The target was a CASTOR ACT domain-containing protein.

Target sequence: MTLELLQPELSVCKVSDTAGIDLTQDLYFIGKTDEELSLVCRTEYVPPVTEAREDGWRAFRIAGTLDFSLVGVLAPLAGLLAERRISIFAVSTYNTDYILVRSAEVETAVAALGEGGYEVVRDG

Starting nanobody sequence (numbered sequentially): QLQLVESGGGLVQAGGSLRLSCTASGSSDAMGWFRQGPGKEREFVAVIITSGGDTFYVDSVKGRFTISRDNAKNTLYLQMNSLKSEDTAVYYCAAFKFGFPLEVYWGKGTRVTVSS

All structures and binding outcomes described here were predicted by computation, and none was measured.

## Candidate 1: position 56

For phenylalanine 56 to methionine in the binder, the predicted binding verdict was unfavorable. The phenylalanine had rested against target Ser69 and Gly72, whereas the variant could not be placed reliably on the target. Glycine leaves its backbone exposed, and a flat ring may cover such a surface better than a flexible chain. The starting design remained the running best.

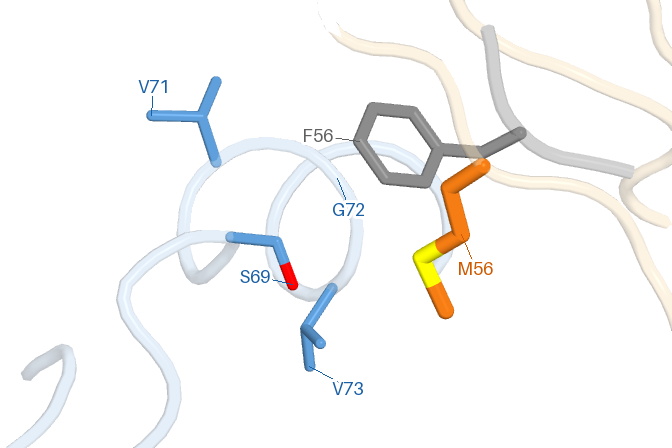
Phenylalanine 56 to methionine, with the old side chain in gray, the new one in orange, and target Ser69, Val71, Gly72 and Val73 in blue. Only one of the repeated predictions is pictured each time, with dashes for its possible hydrogen bonds; a bond that most other predictions lack is treated as absent in the text.

## Candidate 2: position 56

With phenylalanine 56 to tyrosine, the modelled interface was likely as good as that of the running best. The ring still lay against target Ser69 and Gly72 and added a hydrogen bond to Ser69. Elsewhere, binder Trp106 gained contact with target Glu83, while binder Arg42 lost its salt bridge to that residue. These changes may have offset one another, and Phe56 was retained.

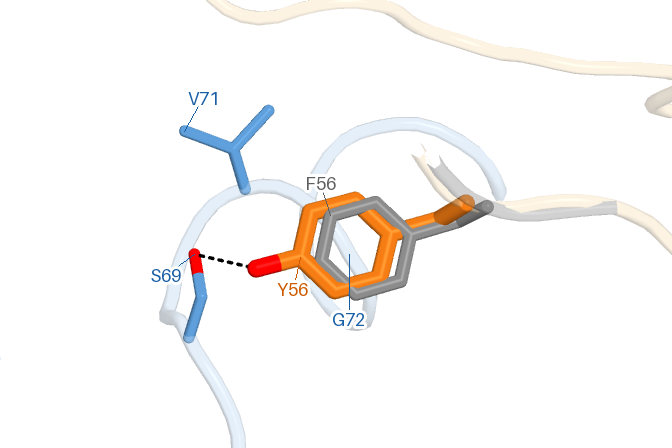
Phenylalanine 56 to tyrosine, beside target Ser69, Val71 and Gly72.

## Candidate 3: position 100

Applied to this binder, phenylalanine 100 to arginine was predicted to benefit binding. Phe100 had contacted target Trp57 and Phe89; the arginine kept Phe89 and exchanged Trp57 for Val12. Its long aliphatic stem can lie along a nonpolar surface while the charged tip stays hydrated, which may have suited this site. The candidate became the running best.

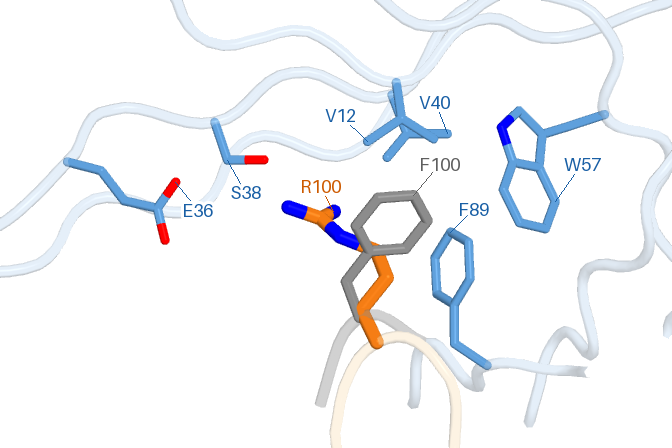
Phenylalanine 100 to arginine, among target residues including Val12, Trp57 and Phe89.

## Candidate 4: positions 100, 102 and 104

With arginine 100 to glycine, leucine 102 to glutamine and valine 104 to lysine, predicted affinity sank far below the running best. Arg100 had covered target Val12 and Phe89, Leu102 target Ala78 and Ile88, and Val104 target Ala78 and Ala82. No dependable binding arrangement emerged. Removing one side chain and making two others polar probably left this nonpolar surface poorly matched, although the effects could not be separated. The set was discarded.

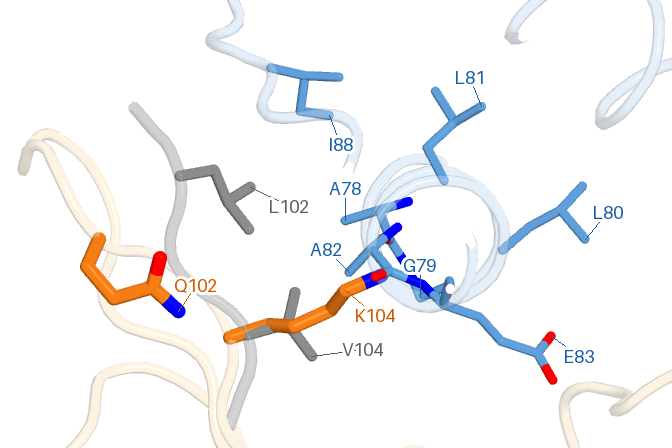
Valine 104 to lysine and leucine 102 to glutamine, laid onto the earlier design's pose near target Ala78, Ala82 and Ile88.

## Candidate 5: position 101

The computed verdict on proline 101 to serine was strongly unfavorable for binding. Pro101 had leaned on target Ser87, and without it the binder's placement became uncertain. Proline restricts the backbone, so it may have held the loop in shape for the backbone hydrogen bond between binder Leu102 and target Ile88. The proline was kept.

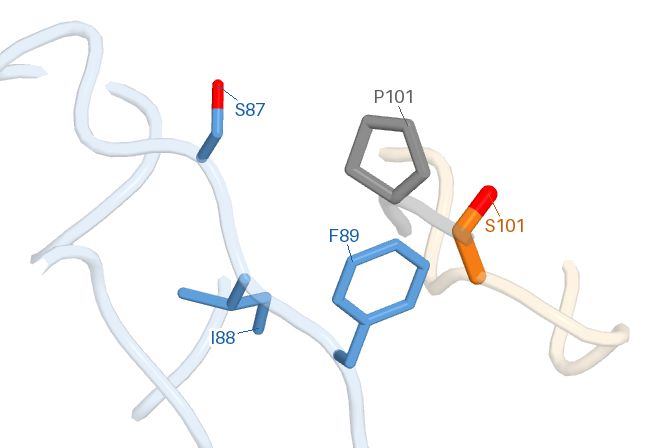
Proline 101 to serine, beside target Ser87, Ile88 and Phe89.

## Candidate 6: positions 47, 49 and 99

After valine 47 to asparagine, isoleucine 49 to valine and glycine 99 to alanine, the modelled interface was likely far worse than that of the running best. Val47 and Ile49 had both met target Val71, Val47 also reached target Ala75, and Gly99 only grazed target Ile88 and Phe89. The variant gave no trustworthy complex and was dropped. Poorer nonpolar cover of target Val71 or strain in the loop could each have contributed.

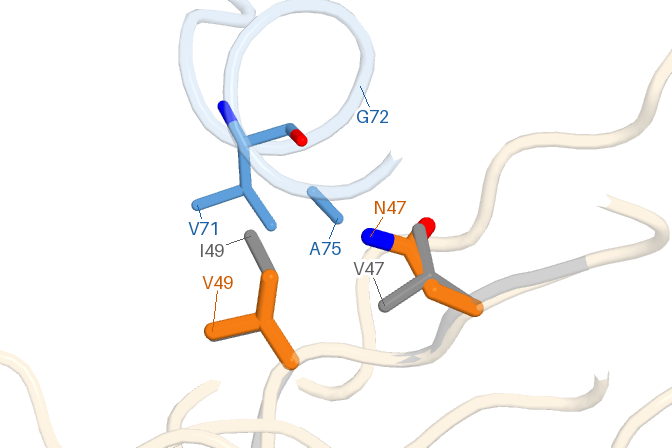
Valine 47 to asparagine and isoleucine 49 to valine, superimposed on the earlier design's pose with target Val71, Gly72 and Ala75.

## Candidate 7: position 102

In this binder, leucine 102 to phenylalanine was predicted to be neutral for binding. The ring preserved the leucine's contacts with target Ala78 and Ile88, and the backbone hydrogen bond to Ile88 survived. It also reached target Leu74, Phe89 and Ala90. The site appeared to have room for a larger hydrophobic group, but wider contact brought no advantage, so Leu102 stayed.

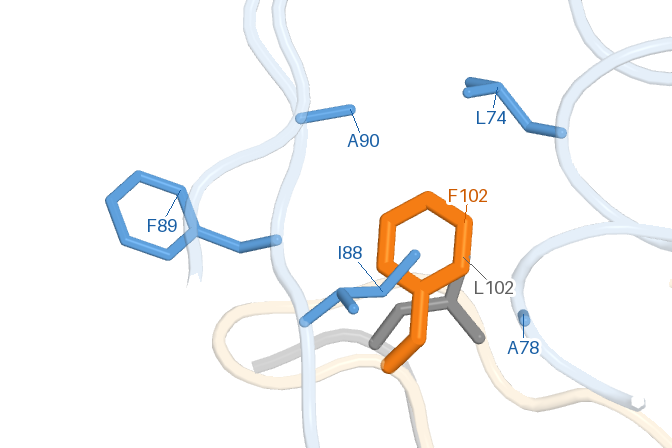
Leucine 102 to phenylalanine, among target Leu74, Ala78, Ile88, Phe89 and Ala90.

## Candidate 8: position 102

The leucine 102 to isoleucine variant's affinity was expected to rise above the running best. Both isomers sat against target Ala78 and Ile88 and made the same backbone hydrogen bond, so the contacts did not explain the gain. One possibility is that isoleucine, being beta-branched, favored the extended backbone that pairs with target Ile88. Ile102 was carried forward alongside Arg100.

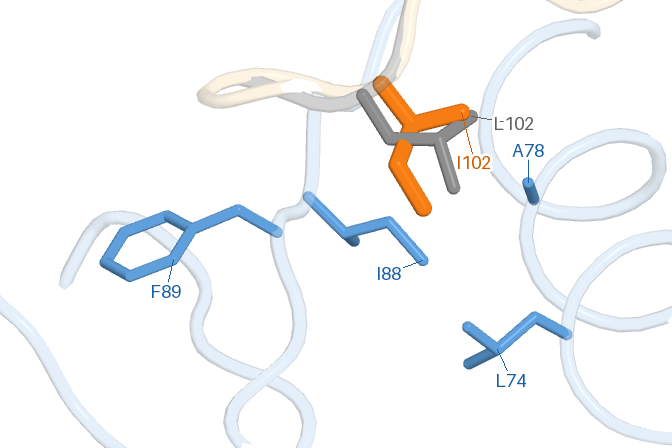
Leucine 102 to isoleucine, with target Leu74, Ala78, Ile88 and Phe89.

## Candidate 9: positions 96, 100 and 104

For phenylalanine 96 to leucine, arginine 100 to methionine and valine 104 to serine, the predicted verdict was strongly unfavorable. In the running best, Phe96 and Val104 together covered target Ala75, Ala78 and Ala82, while Arg100 lay on target Phe89 and now formed a salt bridge with target Glu54. The variant found no convincing orientation and was set aside. Reduced cover of the helical alanines was one plausible cause, though no mutation was isolated.

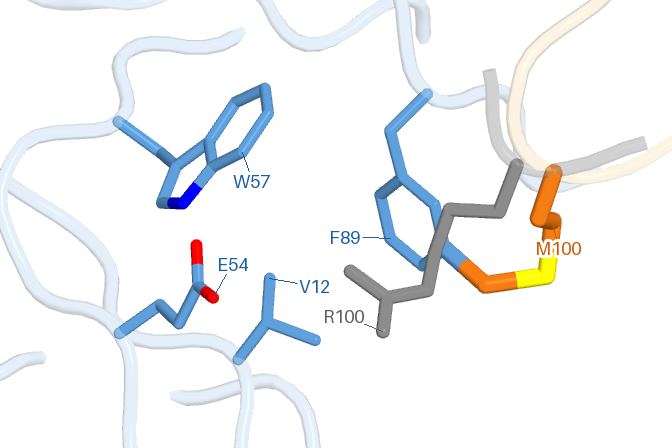
Arginine 100 to methionine, with target Val12, Glu54, Trp57 and Phe89.

## Candidate 10: position 101

With proline 101 to alanine, the computed interface was likely worse than that of the running best. Contact with target Ser87 gave way to a glancing touch on target Ile88, although binder Ile102 gained target Leu74. As with serine, the result suggested that the proline ring contributed through packing, rigidity or both. The mutation was not kept.

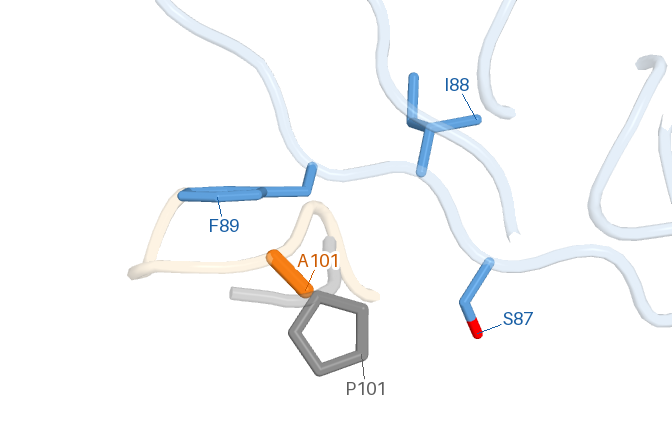
Proline 101 to alanine, next to target Ser87, Ile88 and Phe89.

## Candidate 11: position 96

Applied alone, phenylalanine 96 to valine was predicted to be highly detrimental to binding. The ring had spanned target Ala75 and Ala78, whereas valine scarcely reached Ala75. Binder Val47 also lost target Ala75, and binder Ile102 lost target Ala78. New contacts, from binder Phe98 to target Leu74 and binder Ile102 to target Phe89, apparently did not compensate. The ring may have helped seat its neighbors on the helix, and it was retained.

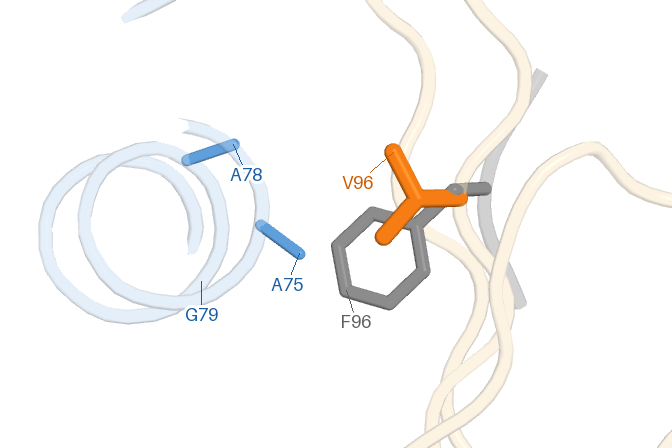
Phenylalanine 96 to valine, facing target Ala75, Ala78 and Gly79.

## Candidate 12: positions 100, 101 and 104

With arginine 100 to tyrosine, proline 101 to asparagine and valine 104 to histidine, expected affinity fell far below the running best. The original residues had supplied the salt bridge to target Glu54 and contacts with target Phe89, Ser87, Ala78 and Ala82. The variant could not be positioned with confidence and was rejected. Earlier results made loss of the proline a plausible contributor, without excluding the other mutations.

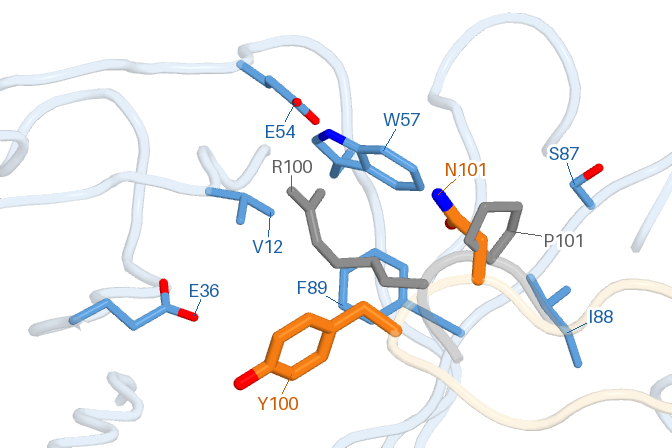
Arginine 100 to tyrosine and proline 101 to asparagine, laid onto the earlier design's pose near target Glu54, Trp57, Ser87 and Phe89.

## Candidate 13: position 102

The modelled binding verdict on isoleucine 102 to glutamate was strongly unfavorable. Ile102 had nestled against target Ala78 and Ile88 while pairing with the Ile88 backbone; glutamate yielded no reliable complex. A carboxylate is costly to bury without a partner, which probably explained why a site that accepted three hydrophobic residues disfavored this one. Ile102 remained.

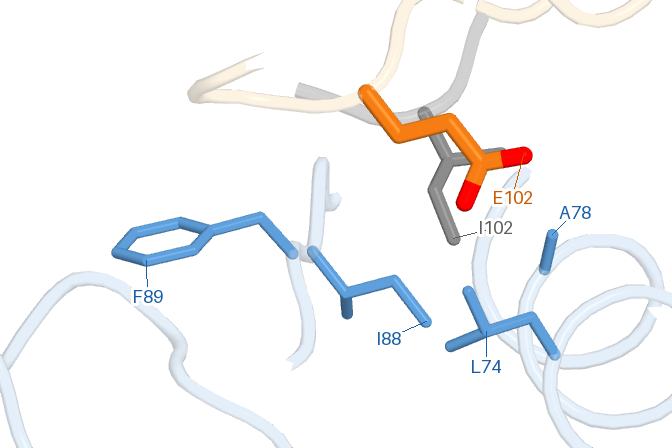
Isoleucine 102 to glutamate, among target Leu74, Ala78, Ile88 and Phe89.

## Candidate 14: positions 49, 96 and 100

After isoleucine 49 to glutamate, phenylalanine 96 to tyrosine and arginine 100 to methionine, the predicted interface was likely better than that of the running best. Tyr96 kept the ring contacts with target Ala75 and Ala78 and added a hydrogen bond to the Ala75 backbone. Glu49 still touched target Val71, although binder Phe98 drew away from it. Met100 retained target Phe89 but gave up the salt bridge to target Glu54.

The new hydrogen bond offered a reasonable explanation, but credit could not be assigned to one mutation. All three were carried forward.

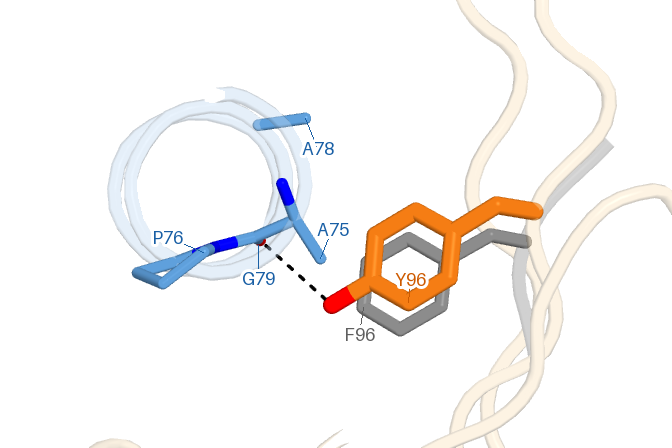
Phenylalanine 96 to tyrosine, facing target Ala75, Pro76, Ala78 and Gly79.

## Candidate 15: position 96

In this background, tyrosine 96 to threonine was predicted to be highly detrimental to binding. Threonine only brushed target Ala75, losing both the hydrogen bond and the contact with target Ala78. Binder Pro101 also left target Ser87, while binder Phe98 regained target Val71. Like valine, threonine seemed too short to bridge the gap to the helix, and Tyr96 was kept.

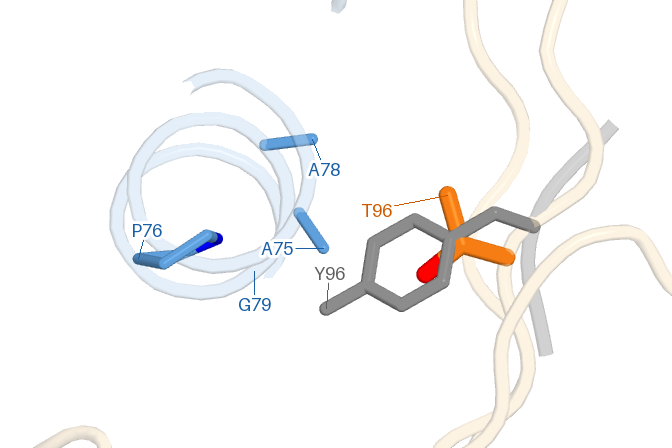
Tyrosine 96 to threonine, beside target Ala75, Pro76, Ala78 and Gly79.

## Candidate 16: positions 56, 99 and 104

With phenylalanine 56 to tyrosine, glycine 99 to threonine and valine 104 to leucine, affinity was predicted to drop below the running best. Tyr56 kept target Gly72 and added Pro76, while Thr99 lost the glycine's faint contact with target Phe89. Leu104 merely skimmed target Ala78, Gly79 and Ala82, where valine had fitted against both alanines. Since Tyr56 had been neutral in an earlier background, the other two mutations were the likelier causes. None was adopted.

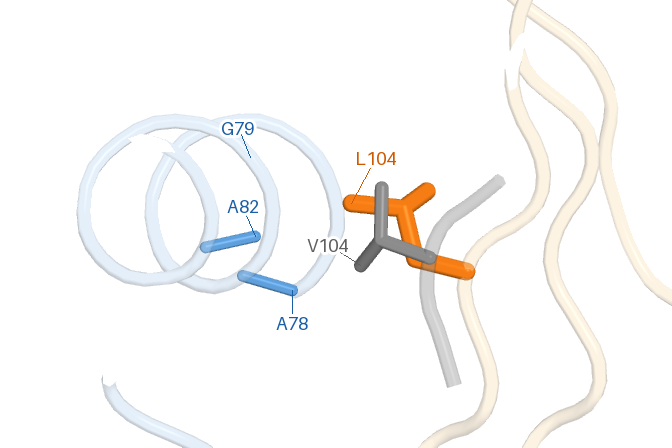
Valine 104 to leucine, opposite target Ala78, Gly79 and Ala82.

## Candidate 17: positions 54, 98 and 102

For aspartate 54 to methionine, phenylalanine 98 to valine and isoleucine 102 to arginine, the computed verdict was strongly unfavorable. Binder Asp54 had only marginal contact with target Ser69 and Val71, as had binder Phe98 with target Val71 and Leu74. Ile102, by contrast, was seated against target Ala78 and Ile88. The variant had no well-defined placement and was discarded. Charge at position 102 was a suspect, given the glutamate result, but arginine was not tested alone there.

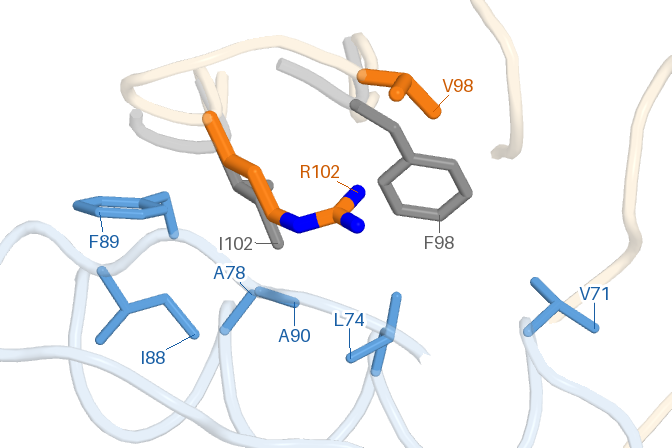
Isoleucine 102 to arginine and phenylalanine 98 to valine, overlaid on the earlier design's pose near target Val71, Leu74, Ala78 and Ile88.

## Candidate 18: position 100

With methionine 100 to arginine, the modelled interface was likely better than that of the running best. Methionine had contacted only target Phe89; arginine kept that contact, added target Val12 and restored the salt bridge to target Glu54. This suggested that candidate 14 had improved despite its methionine, through Glu49, Tyr96 or both. The candidate became the running best.

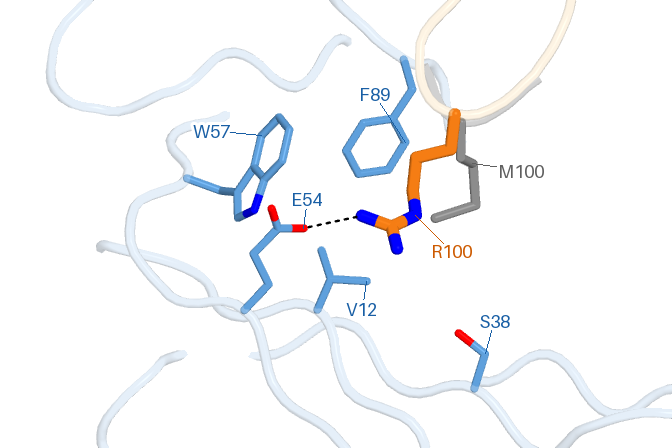
Methionine 100 to arginine, among target Val12, Ser38, Glu54, Trp57 and Phe89.

## Candidate 19: position 104

The valine 104 to alanine variant's predicted affinity sank far below the running best. Valine had fitted against target Ala78 and Ala82, one helical turn apart, whereas alanine hardly reached Ala82. With such small side chains on the target, the binder probably had to supply the bulk that closed the gap. Val104 was retained.

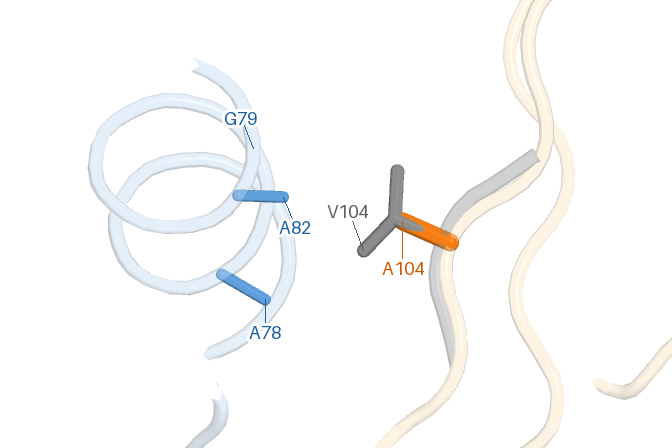
Valine 104 to alanine, opposite target Ala78, Gly79 and Ala82.

## Final design and target preferences

Candidate 18 was the best overall and was predicted to bind far better than the start. It carried isoleucine 49 to glutamate, phenylalanine 96 to tyrosine, phenylalanine 100 to arginine and leucine 102 to isoleucine, and its interface was modelled with confidence.

Final sequence: QLQLVESGGGLVQAGGSLRLSCTASGSSDAMGWFRQGPGKEREFVAVIETSGGDTFYVDSVKGRFTISRDNAKNTLYLQMNSLKSEDTAVYYCAAYKFGRPIEVYWGKGTRVTVSS

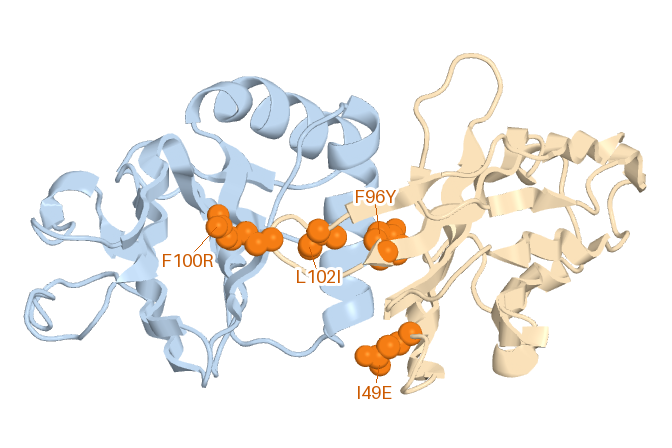
The whole final complex, with the target in pale blue, the binder in pale orange and the side chains that differ from the start as orange spheres.

The predictions favored close, largely nonpolar cover of the target helix bearing Ala75, Ala78 and Ala82. Binder position 96 called for an aromatic ring, with tyrosine also able to hydrogen bond to the helix backbone. Position 104 suited valine: alanine appeared too small, and larger or polar residues occurred only in unfavorable combinations. Position 102 called for a hydrophobic residue paired with the backbone of target Ile88, with isoleucine ahead of leucine and phenylalanine.

Next to this core, the predictions favored proline at binder position 101 and arginine at 100, which combined packing on target Val12 and Phe89 with a salt bridge to target Glu54. Either phenylalanine or tyrosine served at position 56 over target Gly72. Binder Val47 and Glu49 covered target Val71, although neither position was varied alone.

The changes to avoid, according to these predictions, were short side chains at 96 and 104, charge at 102, replacement of the proline at 101 and loss of the ring at 56. Additional contacts alone did not ensure better predicted binding.